Scientist: A tryptophan on a strand, in a site rich in phenylalanines, marks the surface in question on our target, a DUF4440 domain-containing protein.

The target sequence is: MRKKAFKFQTLYLSFLMIIGLNLTQAQEKKVAPTSQELYNEIAAMDTALFDAFNAKDMAKFKPLFTEDLEWYQDNGGLLSYETVFSNFEKMFENENKLTRQLVKGRLEVHPIKDFGAIETGVHQFRHIENGKEEIGTFKFMAIWKKVNNQWKISRMISYDH

The starting minibinder, 63 residues long, is: VEYDFDEIYEIRGNSPTARRARRALERARRAAARGDDELTEESLRAYYQLMAQVDFAVAEEDR

This is the structural model for those sequences.
């Protein structure tokens, strides 16, 4: 009878040590899960945007930008939504085969509190020139805004031209 | 075909892609001035493809 009581007390002490260790590890591993969720959302929106671009589908492409879009260019100045889409309409109409793909492992997404997200990464553009495929590789940055529960690009920044 | 080059946004800068875009636009201007519509349209197609790359870029990646 008394030897069983001693085992119970030993098990109780071991259980407390296990609980304490788990709490310490949980505090050390507080990673912001919302950062991963935001990353996944913006990555999906990037895919949707450039699937439309690659298909030259203006009806799917254009609504993914806010109508108050501002495109900041170091040598072009500030471009409005109207100017930007005048240029894209000309580009989409000219039977080009230009496509864009992300470089794997380079995408970063950062929250903008109460507004949206910053997207940065590396992407490639592929096109045919003189019968040969050419590839350009670039860093990029976009500002996404959540409008009525929908992600849209609000600002684009282009520099180092 | 009538071309209004004064309304075409001209890409500026010294990146390799920006320089290629400007050369394509200049080629289009010259071809249009001599009435070569086929070369003008081909050159404008090249311009807009390169311009889109510059517009979406923060910097060219050196690799």
């Amino acid at each position: 009878m008394r030897k069983k009581a001693f085992k119970f007390q030993t098990l109780y002490l071991s259980f407390l040590m296990i609980i304490g260790l788990n709490l310490t590890q949980a505090q050390e591993k507080k990673v912001a899960p919302t950062s991963q969720e935001l990353y996944n959302e913006i990555a999906a929106m990037d895919t949707a945007l450039f699937d439309a671009f690659n298909a030259k589908d203006m009806a799917k492409f254009k609504p993914l930008f806010t109508e108050d879009l501002e495109w900041y260019q170091d040598n072009g100045g500030l471009l409005s939504y109207e100017t930007v889409f005048s240029n894209f309409e000309k580009m989409f109409e000219n039977e080009n085969k230009l496509t864009r793909q992300l470089v794997k492992g380079r995408l970063e997404v950062h929250p903008i509190k109460d507004f949206g997200a910053i997207e940065t990464g590396v992407h490639q553009f592929r096109h045919i020139e003189n019968g040969k495929e050419e590839i350009g590789t670039f860093k990029f940055m976009a500002i996404w805004k959540k409008v009525n529960n929908q992600w849209k690009i609000s600002r684009m920044i282009s520099y180092d031209h | 075909v009538e071309y209004d080059f004064d309304e075409i946004y001209e890409i500026r800068g010294n990146s390799p892609t920006a320089r290629r875009a400007r050369r394509a636009l200049e080629r289009a201007r010259r071809a249009a001035a001599r009435g070569d519509d086929e070369l003008t349209e081909e050159s404008l197609r090249a311009y807009y493809q390169l311009m889109a790359q510059v517009d979406f870029a923060v910097a060219e990646e050196d690799r």

How do they meet?

Colleague: That tryptophan is target W71. The binder's second helix lies against it and the nearby aromatic rings, and its tail runs along a target strand. All structures and effects here come from computation, with no experimental measurement.

Scientist: The first trial is D55M, in the second helix. Binder D55 rests on target W71 and hydrogen-bonds to Q73, while its backbone bonds to W71 and S158. What happens?

Colleague: Predicted binding is essentially unchanged, so the start remains the running best. The binder sits differently, however, with M55 against target Y72, I143, R155 and I157, so this says little about the original site.

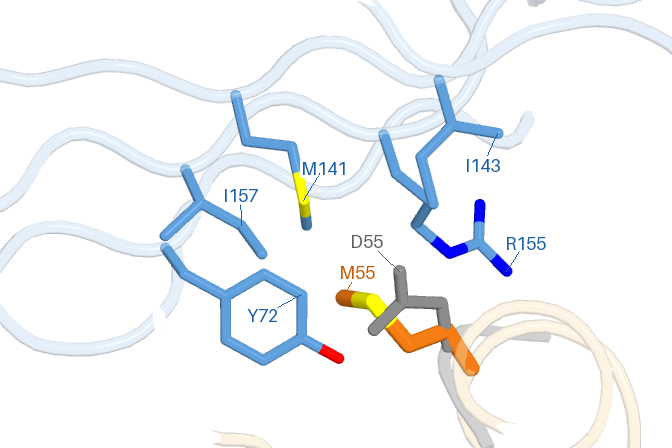
D55M near target Y72, I143, R155 and I157, with the old binder laid onto the new pose; the old side chain is gray, the new one orange and the target's residues blue. Throughout, dashed lines are the polar contacts of just the one model drawn; some don't hold up in repeat predictions, and the text doesn't count them.

Scientist: In the tail, binder A59 pairs its backbone with that of target K139. What about A59Q?

Colleague: It makes no real difference to predicted binding and is not kept. Glutamine adds a hydrogen bond and packing with target K139, perhaps offset by contacts lost at target S158 and F53.

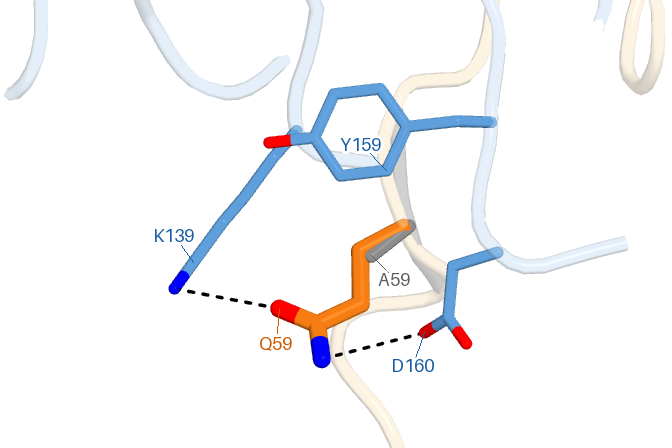
A59Q beside target K139, Y159 and D160.

Scientist: And R12Y/A59Y? Besides that tail position, it changes a loop arginine that touches target N75 and bonds to it through the backbone.

Colleague: The pair is predicted to destabilize the complex. No reliable pose emerges, so neither tyrosine can be singled out.

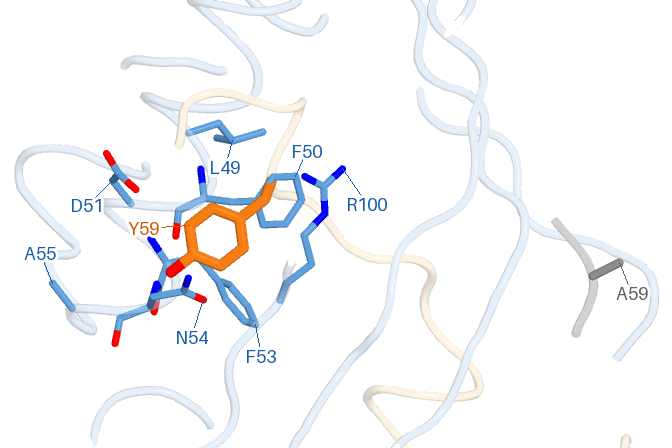
A59Y, with the variant laid onto the earlier pose and target F50, F53 and R100 among the residues drawn.

Scientist: Binder Q49 lies against target N96, L98 and H127. Binder E61 forms a salt bridge with target R106, touches V122 and pairs backbones with T137. How does Q49Y/E61D fare?

Colleague: Predicted binding is reduced. The binder's placement is uncertain, leaving tyrosine's bulk and aspartate's shorter reach as possible causes.

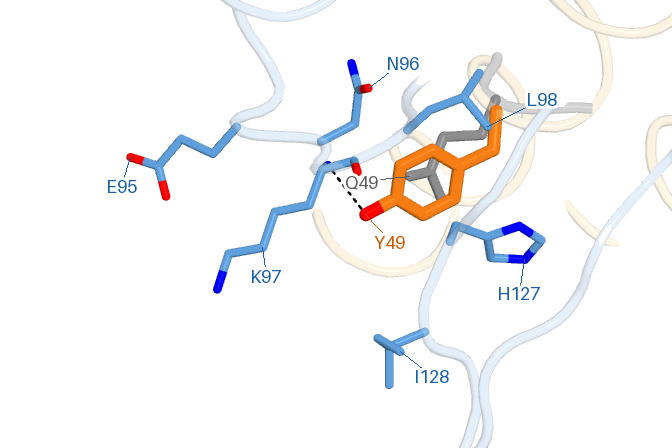
Q49Y near target N96, L98 and H127.

Scientist: What of S15Y/T17Y? Binder S15, in a loop, only grazes target D160, while binder T17, in the first helix, meets target F138.

Colleague: Predicted binding falls sharply. There is no dependable structure to inspect, but the rings may not fit where small side chains sat.

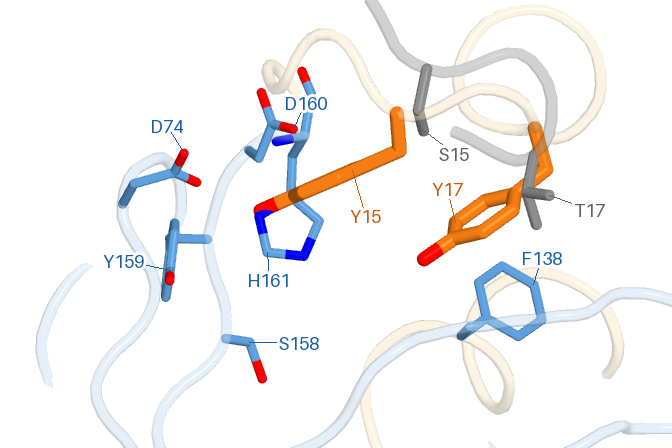
S15Y/T17Y laid onto the earlier pose, near target F138, D160 and H161.

Scientist: Binder Q53, in the second helix, touches target L98, F125 and F138 and hydrogen-bonds to H127. Binder E60 also leans on target F138. What does Q53R/E60F do?

Colleague: It reduces predicted binding, and the start is still the running best. The pose is unresolved. A charge among those nonpolar residues could be costly, though E60F may contribute.

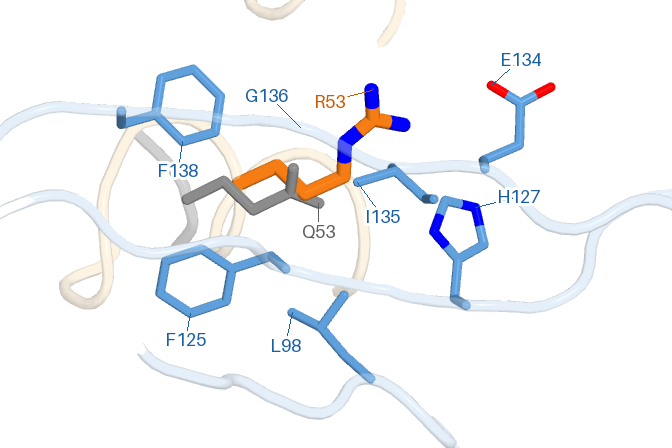
Q53R among target L98, F125, H127 and F138.

Scientist: A46L/Q53M replaces the same glutamine, plus a second-helix alanine with no consistent target contact. What is the result?

Colleague: This is predicted to stabilize the complex greatly, and it becomes the running best. Binder L46 reaches target E129, and binder M53 nestles among target L98, F125, H127 and F138. Flexible, nonpolar methionine probably suits that patch better than an amide, although this trial cannot separate the edits.

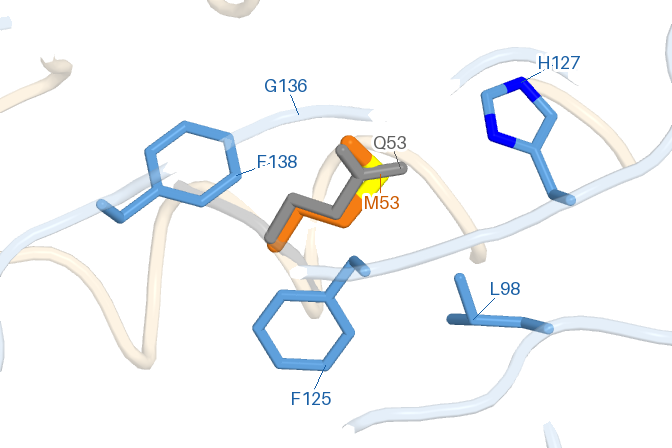
Q53M among target L98, F125, H127 and F138.

Scientist: On that background, take D55N/F56V. Binder D55 still engages target W71 and Q73, and binder F56 is surrounded by target F50, F53, W71, F88, H123, F125 and M156.

Colleague: A large loss of binding is predicted, and the edits are dropped. No trustworthy pose remains. Valine probably cannot fill the aromatic pocket, but D55N could share the blame.

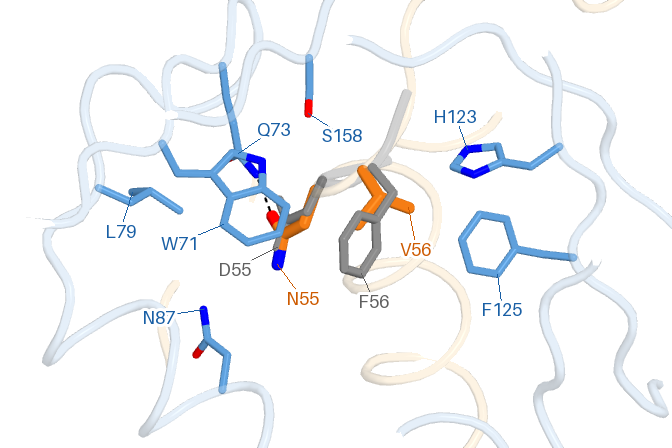
D55N/F56V near target W71, Q73, H123 and F125.

Scientist: What about E61S? The binder's glutamate has its salt bridge to target R106 and touches V122, T137 and K139.

Colleague: Predicted binding holds level, so the running best keeps E61. Serine retains only the backbone bond to target T137, which suggests the salt bridge is dispensable.

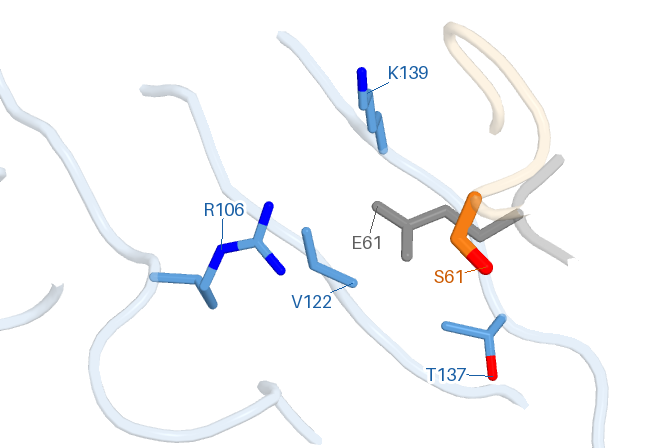
E61S beside target R106, V122, T137 and K139.

Scientist: Y48W/E61D changes that glutamate along with a second-helix tyrosine lying on target K90 and M91. How does it compare?

Colleague: It is predicted to destabilize the complex severely. Binder W48 adds target N87 to its partners, and binder D61 keeps the salt bridge. Contacts elsewhere shift, with packing lost at target F53 and H161, but nothing clearly explains so large a drop.

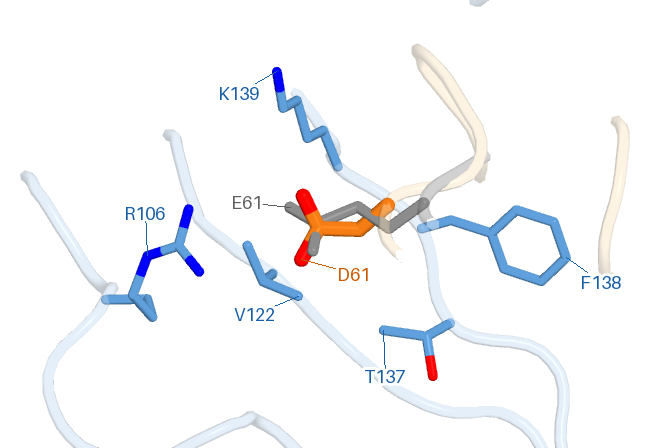
E61D beside target R106, V122 and T137.

Scientist: And M51S/M53Y? In the second helix, M51 touches target N87, while binder M53 occupies the patch around target F125 and F138.

Colleague: Predicted binding is much reduced. With no credible pose, I can only suggest that tyrosine crowds the patch, or that serine gives up packing and weakens the helix.

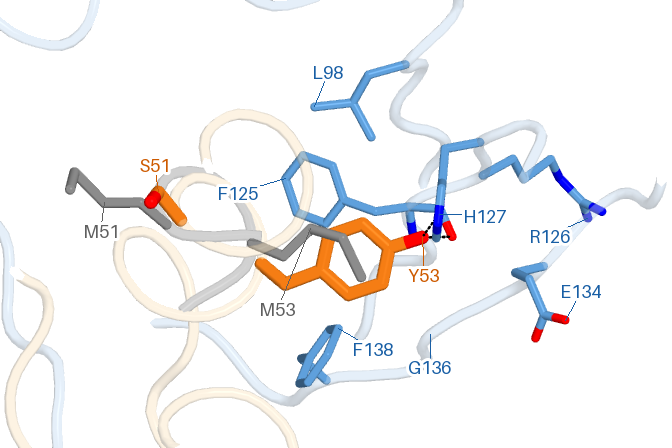
M51S/M53Y with target L98, F125, H127 and F138.

Scientist: Binder V58, in the tail, pairs backbones with target K139 and contacts K139, F140, M141 and Y159. What does V58I do?

Colleague: Predicted binding is improved, and V58I joins A46L/Q53M in the running best. Isoleucine keeps those contacts and reaches target I157, while binder A59 gains a backbone bond to target Y159. The extra carbon may fill spare room.

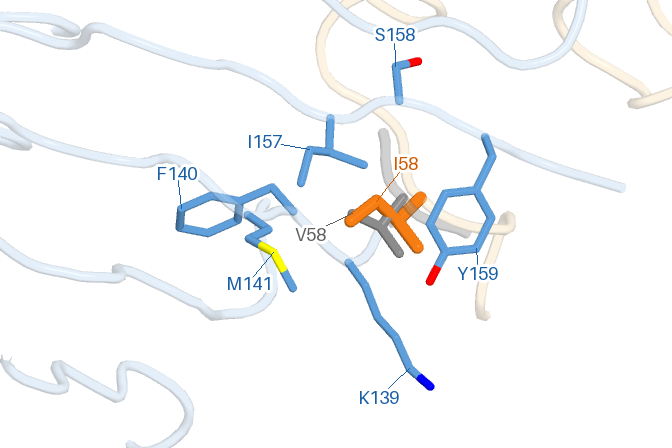
V58I against target K139, F140, M141, I157 and Y159.

Scientist: What does D55M do on this background, where the aspartate rests on target W71 and bonds to W71 and Q73?

Colleague: Here it is predicted to destabilize the complex greatly, and it is not kept. The binder cannot be placed reliably, so contacts offer no explanation.

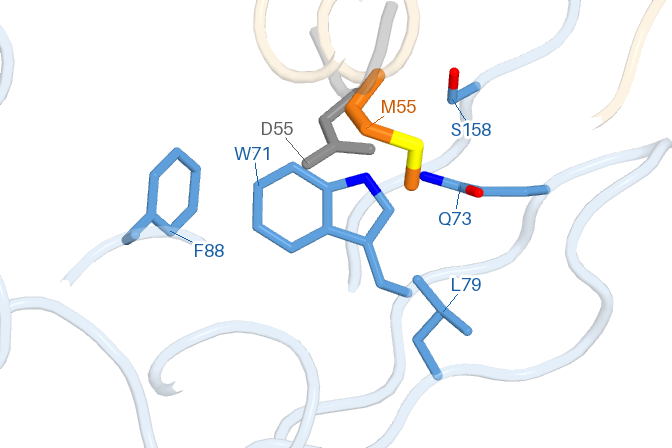
D55M laid onto the earlier pose, near target W71, Q73 and F88.

Scientist: And D55M/A59G, which also replaces the alanine whose backbone pairs with target Y159?

Colleague: Together they improve predicted binding, and both enter the running best. Binder M55 keeps the contacts with target W71 and trades the Q73 bond for packing against F88, while binder G59 preserves the backbone pairing. Only glycine distinguishes this from the previous trial, so its flexibility may let the binder accommodate methionine. A59G alone is untested.

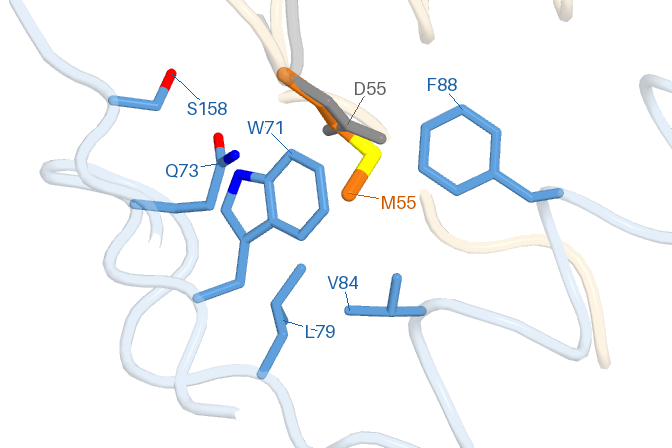
D55M near target W71, Q73, L79 and F88.

Scientist: M53Q puts glutamine back where methionine contacts target L98, F125, H127 and F138. What follows?

Colleague: Predicted binding drops steeply, so M53 stays. The binder shifts to another pose, where Q53 has no stable partner. Since binder L46 is still present, this isolates the methionine's importance, probably as nonpolar packing.

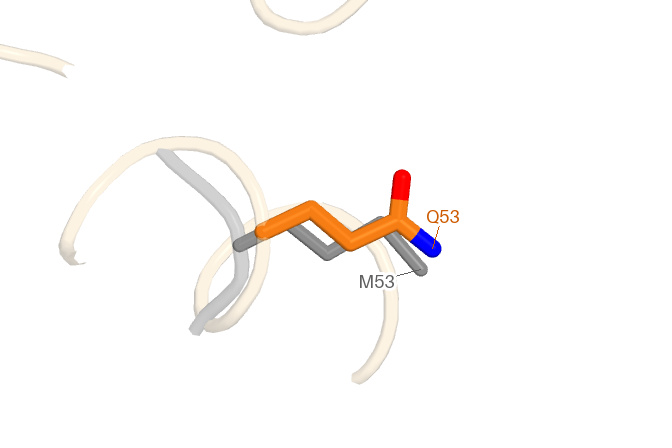
M53Q, with the old binder laid onto the new pose and no target residue close enough to be drawn.

Scientist: I58V puts valine back where isoleucine contacts target K139, F140, M141 and Y159. What happens there?

Colleague: Predicted binding is about the same, and I58 stays. Valine keeps the backbone bond and touches target I157 in place of M141. Isoleucine's earlier advantage apparently depends on the surrounding sequence.

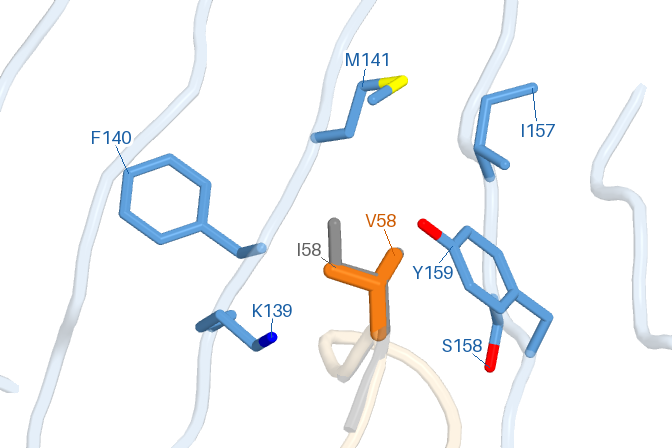
I58V against target K139, F140, M141, I157 and Y159.

Scientist: Consider L46M/M55V. Binder L46 touches target E129, and binder M55 lies against target W71 and F88.

Colleague: The pair is predicted neither to stabilize nor to destabilize the complex appreciably, and is not adopted. Those contacts persist, with binder M46 adding target H127 and binder V55 adding target Q73. Both positions seem to accept other nonpolar side chains.

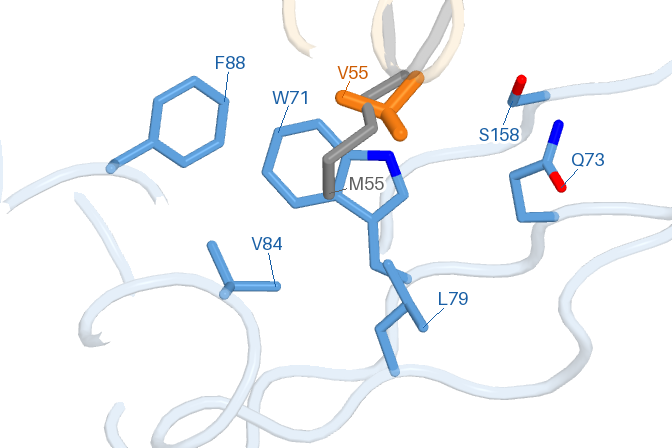
M55V near target W71, Q73 and F88.

Scientist: What about M53R, at the methionine lying among target L98, F125, H127 and F138?

Colleague: Predicted binding is greatly reduced, and the running best stands. No convincing pose forms. Arginine is long and flexible too, but burying its charge there is probably expensive.

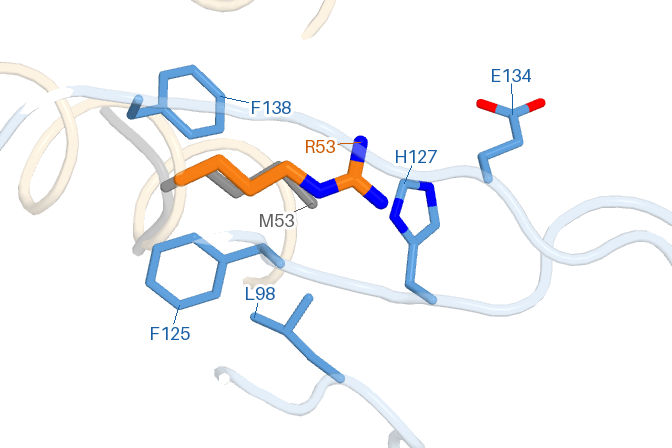
M53R laid onto the earlier pose, near target L98, F125, H127 and F138.

Scientist: Which design ranks highest overall?

Colleague: The one carrying A46L/Q53M/D55M/V58I/A59G, with a confidently modelled interface and predicted binding far above that of the start.

Its sequence is: VEYDFDEIYEIRGNSPTARRARRALERARRAAARGDDELTEESLRLYYQLMAMVMFAIGEEDR

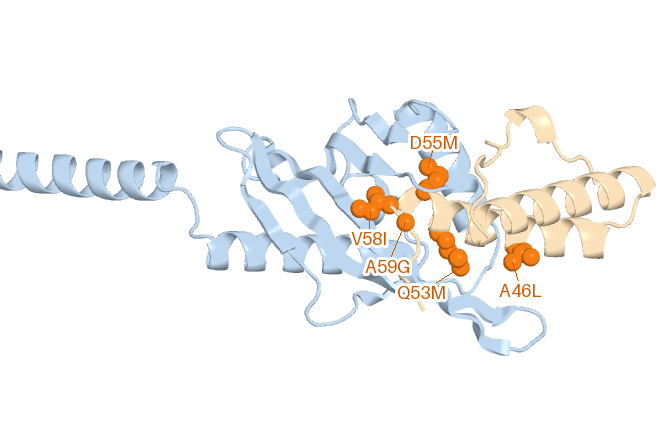
The whole final complex, with the target pale blue, the binder pale orange and the side chains that differ from the start as orange spheres.

Scientist: So what does this target want from a binder?

Colleague: The predictions favor a helix with a nonpolar face, followed by a tail that pairs with the target's backbone. The clearest preference is for methionine at binder position 53, against target L98, F125, H127 and F138. Binder F56 fills the aromatic pocket beside target W71 and looks worth keeping, although it is replaced only alongside another edit.

Binder position 55 favors methionine when 59 is glycine, and valine does about as well there in the presence of L46M. Binder position 58 suits isoleucine or valine, with its backbone bonded to target K139. At binder position 61, serine serves about as well as glutamate, and both keep the backbone bond to target T137.

The predictions argue against glutamine or arginine at binder position 53, and against assuming D55M helps without the glycine. Every variant that introduces a new aromatic side chain also loses predicted binding, but each carries paired edits, so that calls for caution about bulk without establishing a rule for any one position.